Client: The target is the flagellar assembly factor FliW from Bacillota: MNIKTRDFGYIAVNEEDEITFTCGMYGFEEYKKYVILKDSPEDDVMYLQSLENSDLSFVLIDPYAVATGFDPSVNEEDLNDLETAGESELKFLVIAIIKEEIKDSVVNLKSPIALNPKTRKAKQVILQNSYPLRYSILQEGDSIC

The starting design is a 63-residue minibinder: GPSWRLQLRHFQNFLPVAEDEEEIEELLADLMAAVREFPDADEEEAEELAEAMEERLREIRRR

Modelled complex:
């Protein structure tokens, strides 16, 4: 199907690409259905686009590409909601606060999006780790702990 | 490039997760910088969110 979006024009979305949030994003809990968009296969930057609100999107970055030693610990309730036994079955993506240049941006390592690729269910989780809400992409802090 | 609406969405998402004074002070500083940086920034939206951040700071400081 084709979906009109504010920032990406019309996009073609296959049903199998749809992601369903168990408990919508913080501050946007009423929106449950999203798709992940990438401008190019080489880009490290992705976008989480709502299928229910054309004006709602977030910038996503792979936390493993920007934070050495990222090792998420998810509580048992969230693992149950995502229908998995452990973090190793999940894909993690983090939301960024964007600057003019992406290298100056910060990412939220405290509350990533966890996606179960088998069920295509997702949840924005608060990790049990002590990760910061603002982690600099260029100046990796020593304190990812 | 990023738009004011995209910045606003990130701030609206991050505030409920912030737990301490430092986290909220950093978000507020980022919000104020974004207002100056983006010509399409909506002052009323920014003021409402800044007030929410300041109320969270007042609650934390009262402990």
């Amino acid at each position: 199907m084709n979906i009109k979006t504010r920032d990406f024009g019309y996009i073609a979305v296959n049903e199998e690409d749809e992601i369903t949030f168990t408990c919508g994003m913080y501050g946007f809990e009423e929106y449950k259905k999203y798709v992940i968009l990438k401008d190019s296969p080489e880009d490290d930057v992705m976008y989480l686009q709502s299928l229910e609100n054309s004006d709602l999107s977030f910038v996503l970055i792979d936390p493993y590409a920007v934070a050495t030693g990222f090792d998420p610990s998810v509580n048992e309730e969230d693992l149950n909601d995502l229908e998995t036994a452990g973090e190793s079955e999940l894909k993690f993506l983090v939301i960024a606060i964007i600057k003019e240049e992406i290298k100056d941006s910060v990412v939220n390592l405290k509350s990533p999006i966890a996606l179960n690729p088998k069920t295509r269910k997702a949840k924005q989780v608060i990790l049990q780790n002590s990760y910061p809400l603002r982690y600099s992409i260029l100046q990796e802090g020593d304190s990812i702990c | 490039g990023p738009s004011w609406r995209l910045q606003l969405r990130h701030f609206q998402n991050f505030l409920p997760v912030a737990e301490d004074e430092e986290e909220i002070e950093e978000l507020l500083a980022d919000l104020m910088a974004a207002v100056r940086e983006f010509p399409d920034a909506d002052e009323e939206e920014a003021e409402e969110l800044a007030e929410a951040m300041e109320e969270r700071l007042r609650e934390i400081r009262r402990r």

Where does it sit?

Consultant: Its first helix lies across the target's strands, against Phe58, Val59, Ile95 and Ile97, and reaches the loop residues Tyr26 and Phe28. Acidic side chains in and just before its second helix meet the target's Lys110 and Arg134. Structures and binding changes alike are computed here, not measured in the lab.

Client: Each trial makes substitutions in the best binder so far, the template. What about Phe11Ala, where the ring only grazes target Ile97?

Consultant: It is predicted to be harmless, and the template stays. Ala11 has no lasting target contact, so the ring probably contributes little.

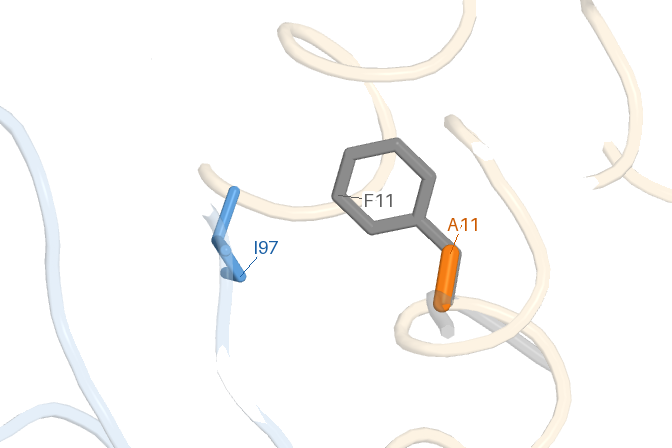
Phe11Ala beside target Ile97, with the old side chain gray, the new one orange and the target blue. These views use one predicted model apiece and draw its polar contacts as dashes; some don't hold up in repeat predictions, and the text doesn't count them.

Client: Next are Phe11Tyr, Glu26Phe and Glu37Leu. Besides Phe11's light contact, Glu26 forms a salt bridge with target Arg134, while Glu37 has no steady partner.

Consultant: Predicted binding is far weaker, with no reliable placement of the binder. Losing the Arg134 charge pair may matter, but the three effects cannot be separated.

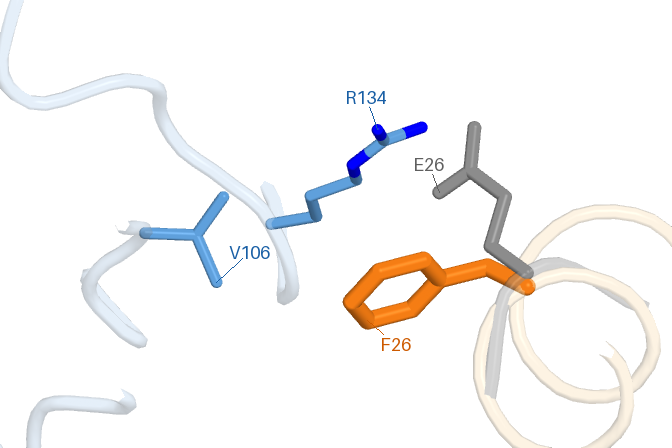
Glu26Phe with target Val106 and Arg134.

Client: And Glu19Ala? That loop glutamate pairs with target Lys110.

Consultant: Predicted binding is about the same, so the template is unchanged. Ala19 merely brushes the lysine, suggesting that this salt bridge is dispensable.

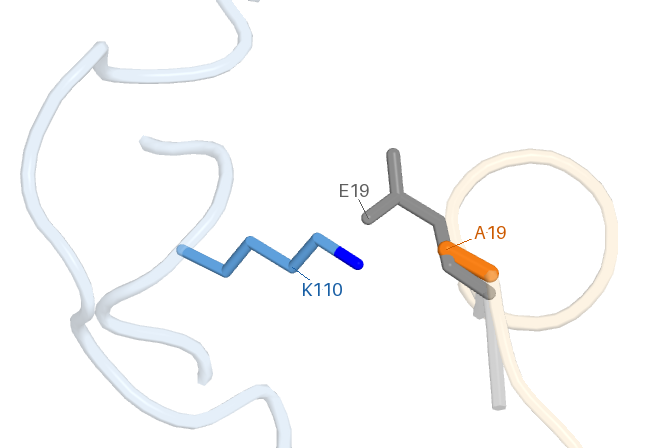
Glu19Ala with target Lys110.

Client: How about Arg9Leu, Leu27Phe and Asp30Glu? Arg9 rests on target Phe28, Leu56 and Phe58, Leu27 meets target Leu133, and Asp30 pairs with target Arg134.

Consultant: The combination underperforms in silico. Glu30 keeps the salt bridge and Phe27 adds contact with Arg134, but Leu9 misses Phe58. The binder's Gln7 and His10 also lose hydrogen bonds to the target backbone, so the first helix may sit less snugly.

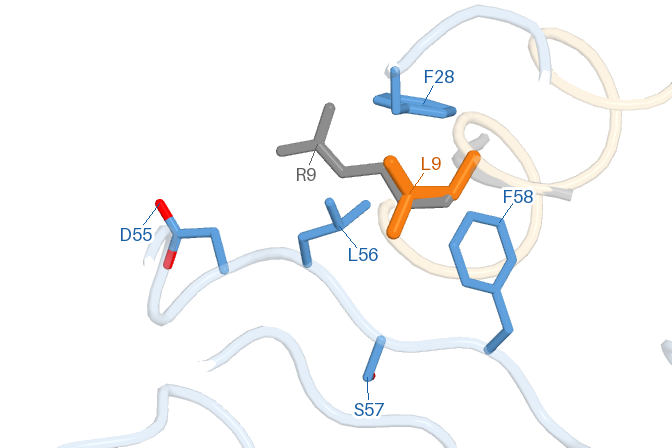
Arg9Leu with target Phe28, Leu56 and Phe58.

Client: Take Gln7Leu, Glu23Trp and Glu37Ile. Gln7 hydrogen-bonds to the backbone of target Ile98, Glu23 meets target Lys110 and Leu133, and Glu37 is free.

Consultant: The set is predicted to be very harmful, and no dependable complex emerges. Leucine's side chain cannot hydrogen-bond and tryptophan may crowd its neighbours, though neither is tested alone.

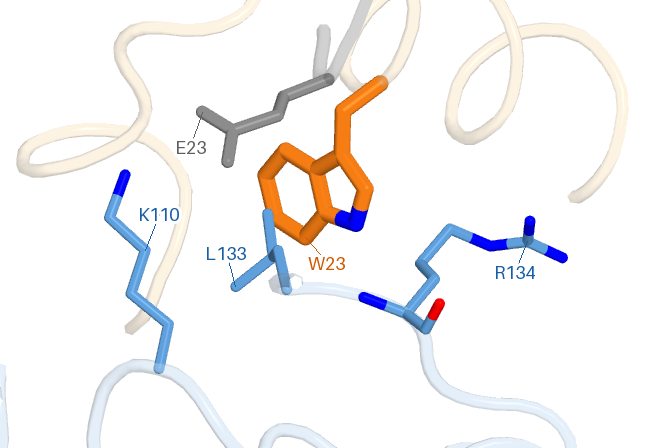
Glu23Trp, overlaid on the template's pose, with target Lys110, Leu133 and Arg134.

Client: What of Ala18Glu, Glu23Leu and Glu37Asp? Ala18 lightly touches the same two target residues as Glu23.

Consultant: This variant is predicted to bind far more weakly, again without a trustworthy position. There are no reliable contacts to explain why.

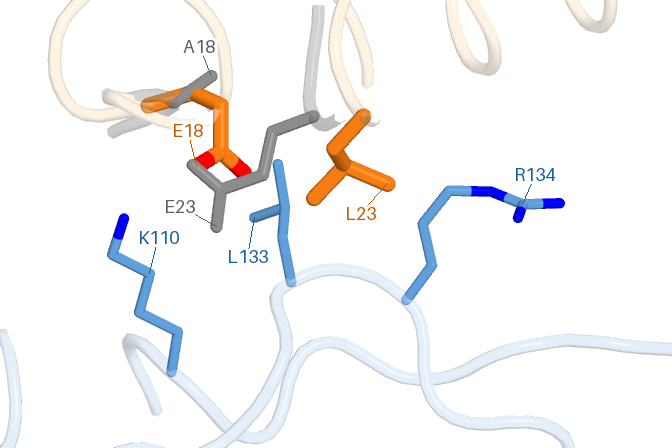
Glu23Leu and Ala18Glu, overlaid on the template's pose, with target Lys110, Leu133 and Arg134.

Client: Now His10Asn, Phe11Leu and Val17Leu. His10 hydrogen-bonds to the backbone of target Val59 and Ala96, and Phe11 grazes target Ile97. Val17 sits among target Tyr26, Lys110, Ser111, Ile126 and Leu133.

Consultant: Predicted binding is stronger, and this becomes the template. Asn10 keeps both hydrogen bonds with a smaller side chain, Leu11 settles against Ile97, and Leu17 holds Tyr26, Ser111 and Ile126. The binder's Asp30 also gains a salt bridge to target Lys99. A better fit along the helix is plausible, but the credit belongs to the group.

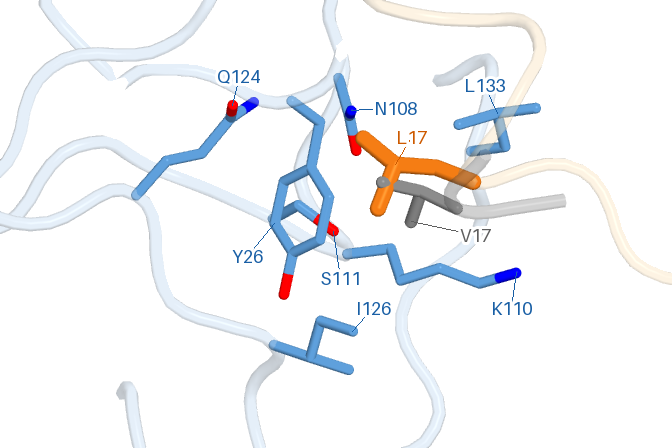
Val17Leu with target Tyr26, Lys110, Ser111, Ile126 and Leu133.

Client: What does Leu11Val do to that contact with target Ile97?

Consultant: It is predicted to be harmful. Val11 still touches Ile97, so the contacts leave this unexplained. Since alanine was tolerated earlier, size alone is an unlikely cause; valine's poorer fit to a helix might be one.

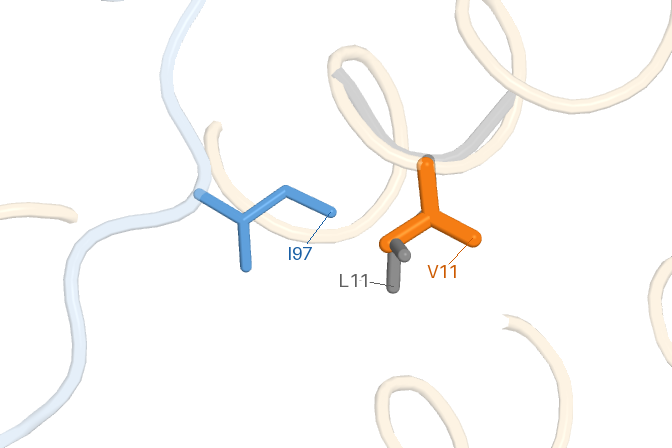
Leu11Val with target Ile97.

Client: Consider Arg9Tyr, Leu17Glu and Leu27Phe. Arg9 and Leu17 sit as described, and Leu27 now only skims target Ile97, Leu133 and Arg134.

Consultant: Together they underperform in silico. Tyr9 trades target Phe58 for Asp55, and Phe27 leans on Ile97. Glu17 hydrogen-bonds to target Asn108 and Ser111 but leaves Ile126. Putting a charge in that partly nonpolar pocket may cost more than those bonds return.

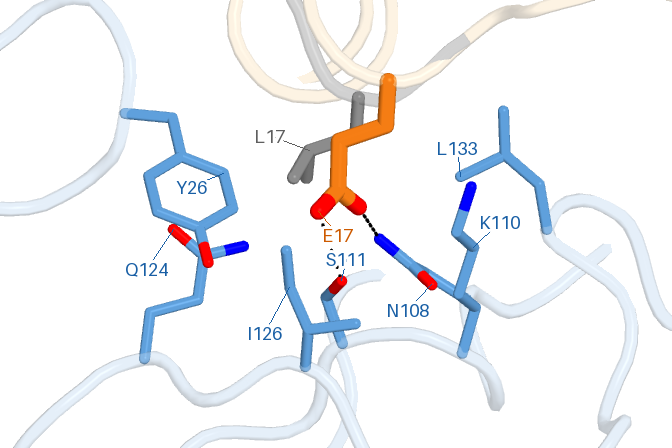
Leu17Glu with target Tyr26, Asn108, Ser111 and Ile126.

Client: And Leu6Gln, Gln12Arg and Leu17His? Leu6 lies against target Asp7, Tyr47, Ser57, Phe58 and Val59, Gln12 against target Phe28, and Leu17 in its pocket.

Consultant: Predicted binding is much weaker. Gln6 hydrogen-bonds to Asp7 and Ser57 but loses Phe58, while Arg12 keeps Phe28. His17 bonds to target Ser111 and, like glutamate, gives up target Ile126. That hints at a nonpolar preference at 17, although neither substitution is isolated.

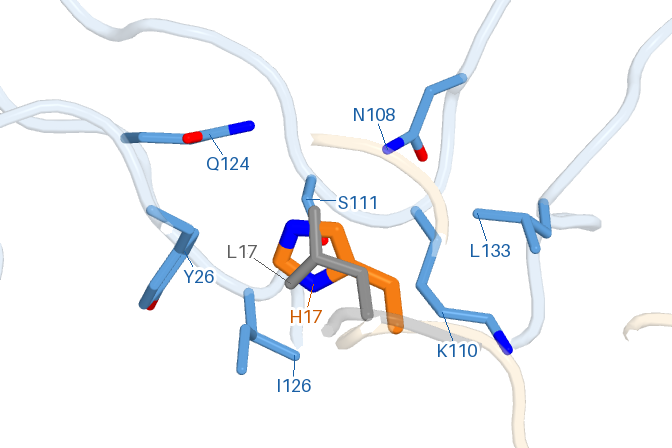
Leu17His with target Tyr26, Ser111, Ile126 and Leu133.

Client: What about Gly1Ala, where the glycine has no steady contact?

Consultant: It makes little predicted difference and is not kept. Ala1 just reaches target Tyr47, probably too lightly to matter.

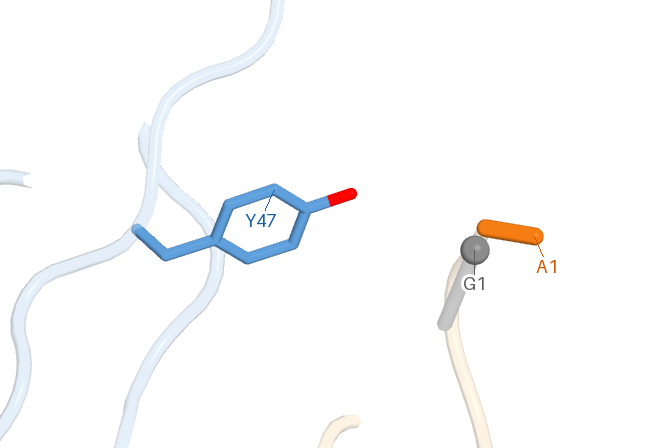
Gly1Ala with target Tyr47.

Client: How does Glu19Trp fare in place of the salt bridge to target Lys110?

Consultant: The variant is predicted to bind more weakly. Trp19 lies against target Lys110 and Ile126, but the binder's Arg5, Leu6 and Asn10 each lose a contact. Alanine was harmless here, so bulk shifting the first helix is a likelier cause than the missing charge.

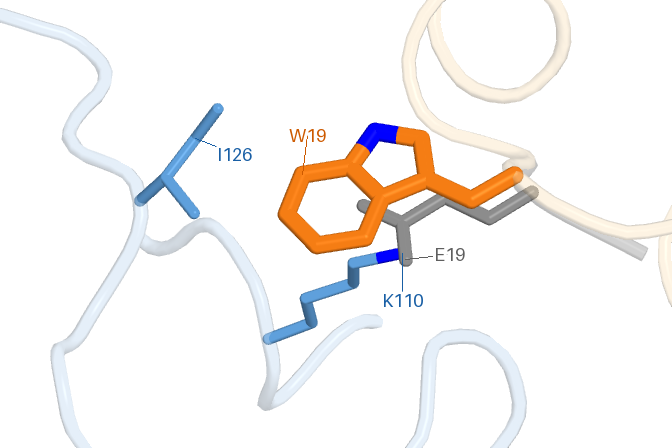
Glu19Trp with target Lys110 and Ile126.

Client: Then Asn13His. The asparagine touches target Phe58 and hydrogen-bonds to target Gln124 and the backbone of Tyr26.

Consultant: It underperforms badly in silico, with no credible bound arrangement. A ring probably cannot fit where the small amide makes both bonds.

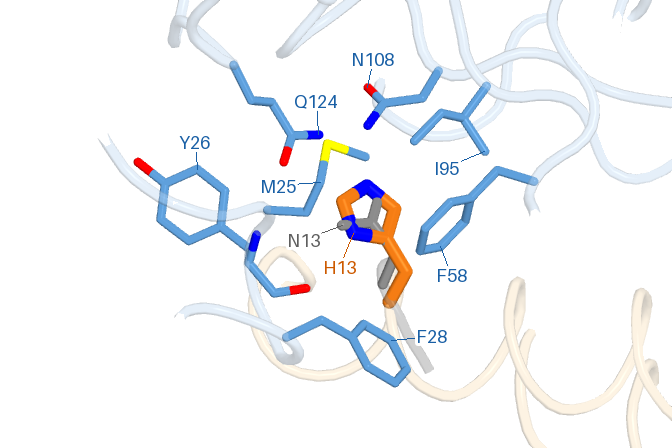
Asn13His with target Tyr26, Phe58 and Gln124.

Client: And Glu37Asp alone? Glu37 now lies near a like charge, target Glu100.

Consultant: Predicted binding is essentially unchanged, as is the template. Asp37 has no steady contact, so that repulsion seems minor. This also points to position 18 or 23 in the earlier trial containing Glu37Asp, although the template differs.

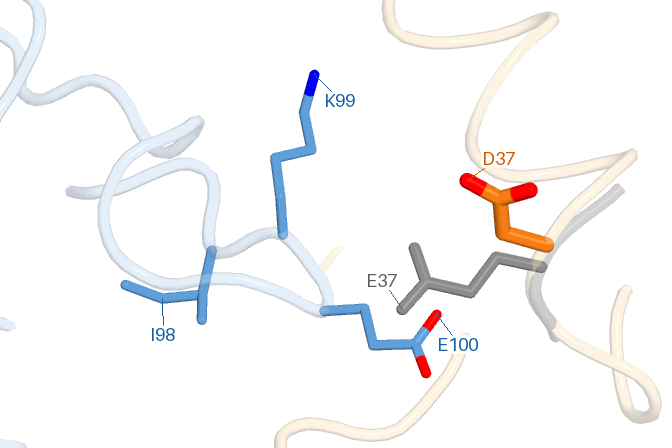
Glu37Asp with target Ile98, Lys99 and Glu100.

Client: What happens with Leu6Thr? Leu6 touches target Asp7, Tyr47, Ser57, Phe58 and Val59.

Consultant: It outperforms the template in silico and replaces it. Thr6 hydrogen-bonds to Asp7 and Ser57 while staying against Tyr47 and Phe58. Its hydroxyl and methyl seem to suit this mixed surface. Gln6 made the same bonds, but without the Phe58 contact and alongside other substitutions.

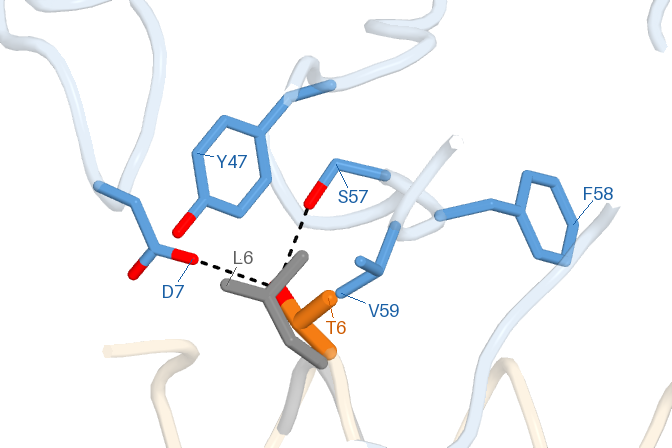
Leu6Thr with target Asp7, Tyr47, Ser57, Phe58 and Val59.

Client: Next, Asp30Gln. The aspartate forms salt bridges with target Lys99 and Arg134.

Consultant: This is predicted to be very harmful. Gln30 hydrogen-bonds to Arg134 and touches target Ile97, but both salt bridges are gone. A neutral amide is presumably a poor stand-in between two positive charges.

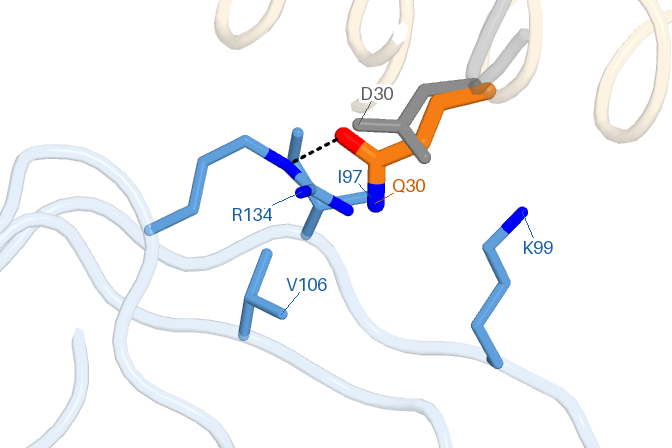
Asp30Gln with target Ile97, Lys99 and Arg134.

Client: What about Asn13Tyr, at the residue bonded to target Tyr26 and Gln124?

Consultant: Predicted binding is far weaker, and the binder finds no convincing position. As with histidine, the likely trouble is a ring in a tight polar site.

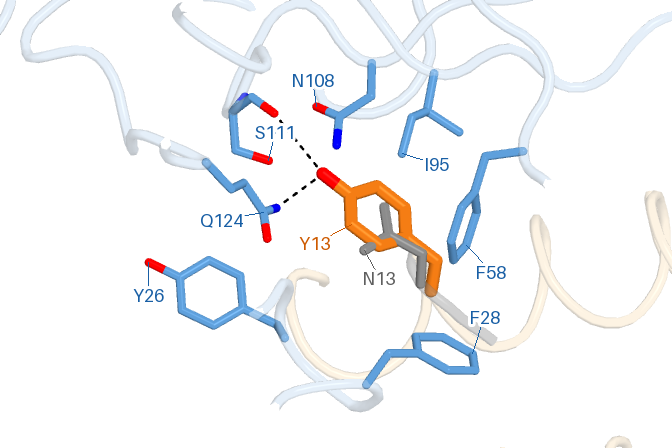
Asn13Tyr with target Tyr26, Phe58 and Gln124.

Client: And Ala33Asp, where the alanine has no lasting target contact?

Consultant: It is predicted to be helpful and joins the template. Asp33 forms a salt bridge with target Lys99. One helical turn from the binder's Asp30, it probably strengthens the same acidic patch.

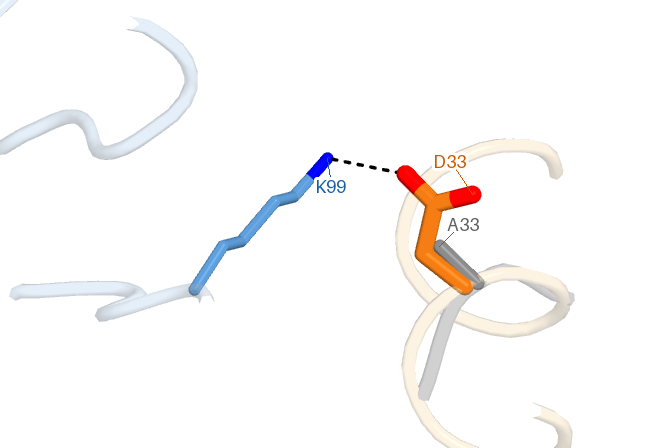
Ala33Asp with target Lys99.

Client: What of Met32Glu? The methionine has no steady contact either.

Consultant: Predicted binding holds level, and the template stays. Glu32 finds no target partner, suggesting that added negative charge helps only where it meets one.

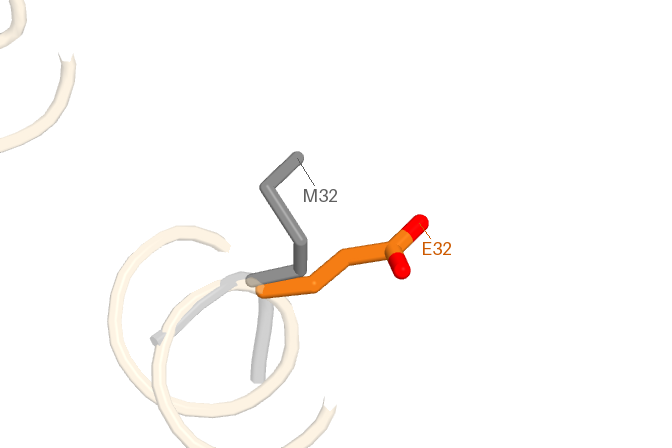
Met32Glu, with no target residue close enough to draw.

Client: Which design comes out best?

Consultant: The one carrying Leu6Thr, His10Asn, Phe11Leu, Val17Leu and Ala33Asp, which is predicted to bind far more tightly than the start: GPSWRTQLRNLQNFLPLAEDEEEIEELLADLMDAVREFPDADEEEAEELAEAMEERLREIRRR

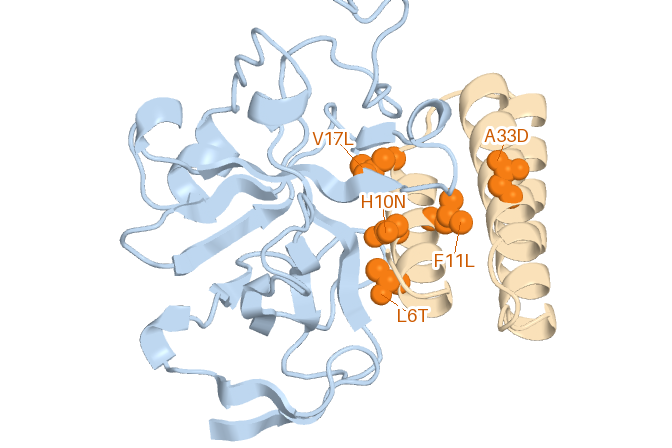
The final complex, with the target pale blue, the binder pale orange and the substituted side chains as orange spheres.

Client: So what does this target want?

Consultant: The predictions favor compact polar side chains along the binder's first helix: Thr6 for target Asp7 and Ser57, Asn10 for the backbone of target Val59 and Ala96, and Asn13 for target Tyr26 and Gln124. Nonpolar contacts accompany them, with Leu11 on target Ile97, Phe14 on target Ile95 and Ile97, and Leu17 by target Tyr26 and Ile126. The support for Asn10 and Leu17 comes only from combined substitutions, and Phe14 is never varied.

On the second helix, they favor aspartates at 30 and 33 facing target Lys99, with Asp30 and Glu26 also pairing with target Arg134. They disfavor rings at 13, a neutral amide at 30, valine at 11, tryptophan at 19 and, less certainly, polar residues at 17. Binder positions 1, 32 and 37 tolerate the single substitutions tried, with no predicted gain.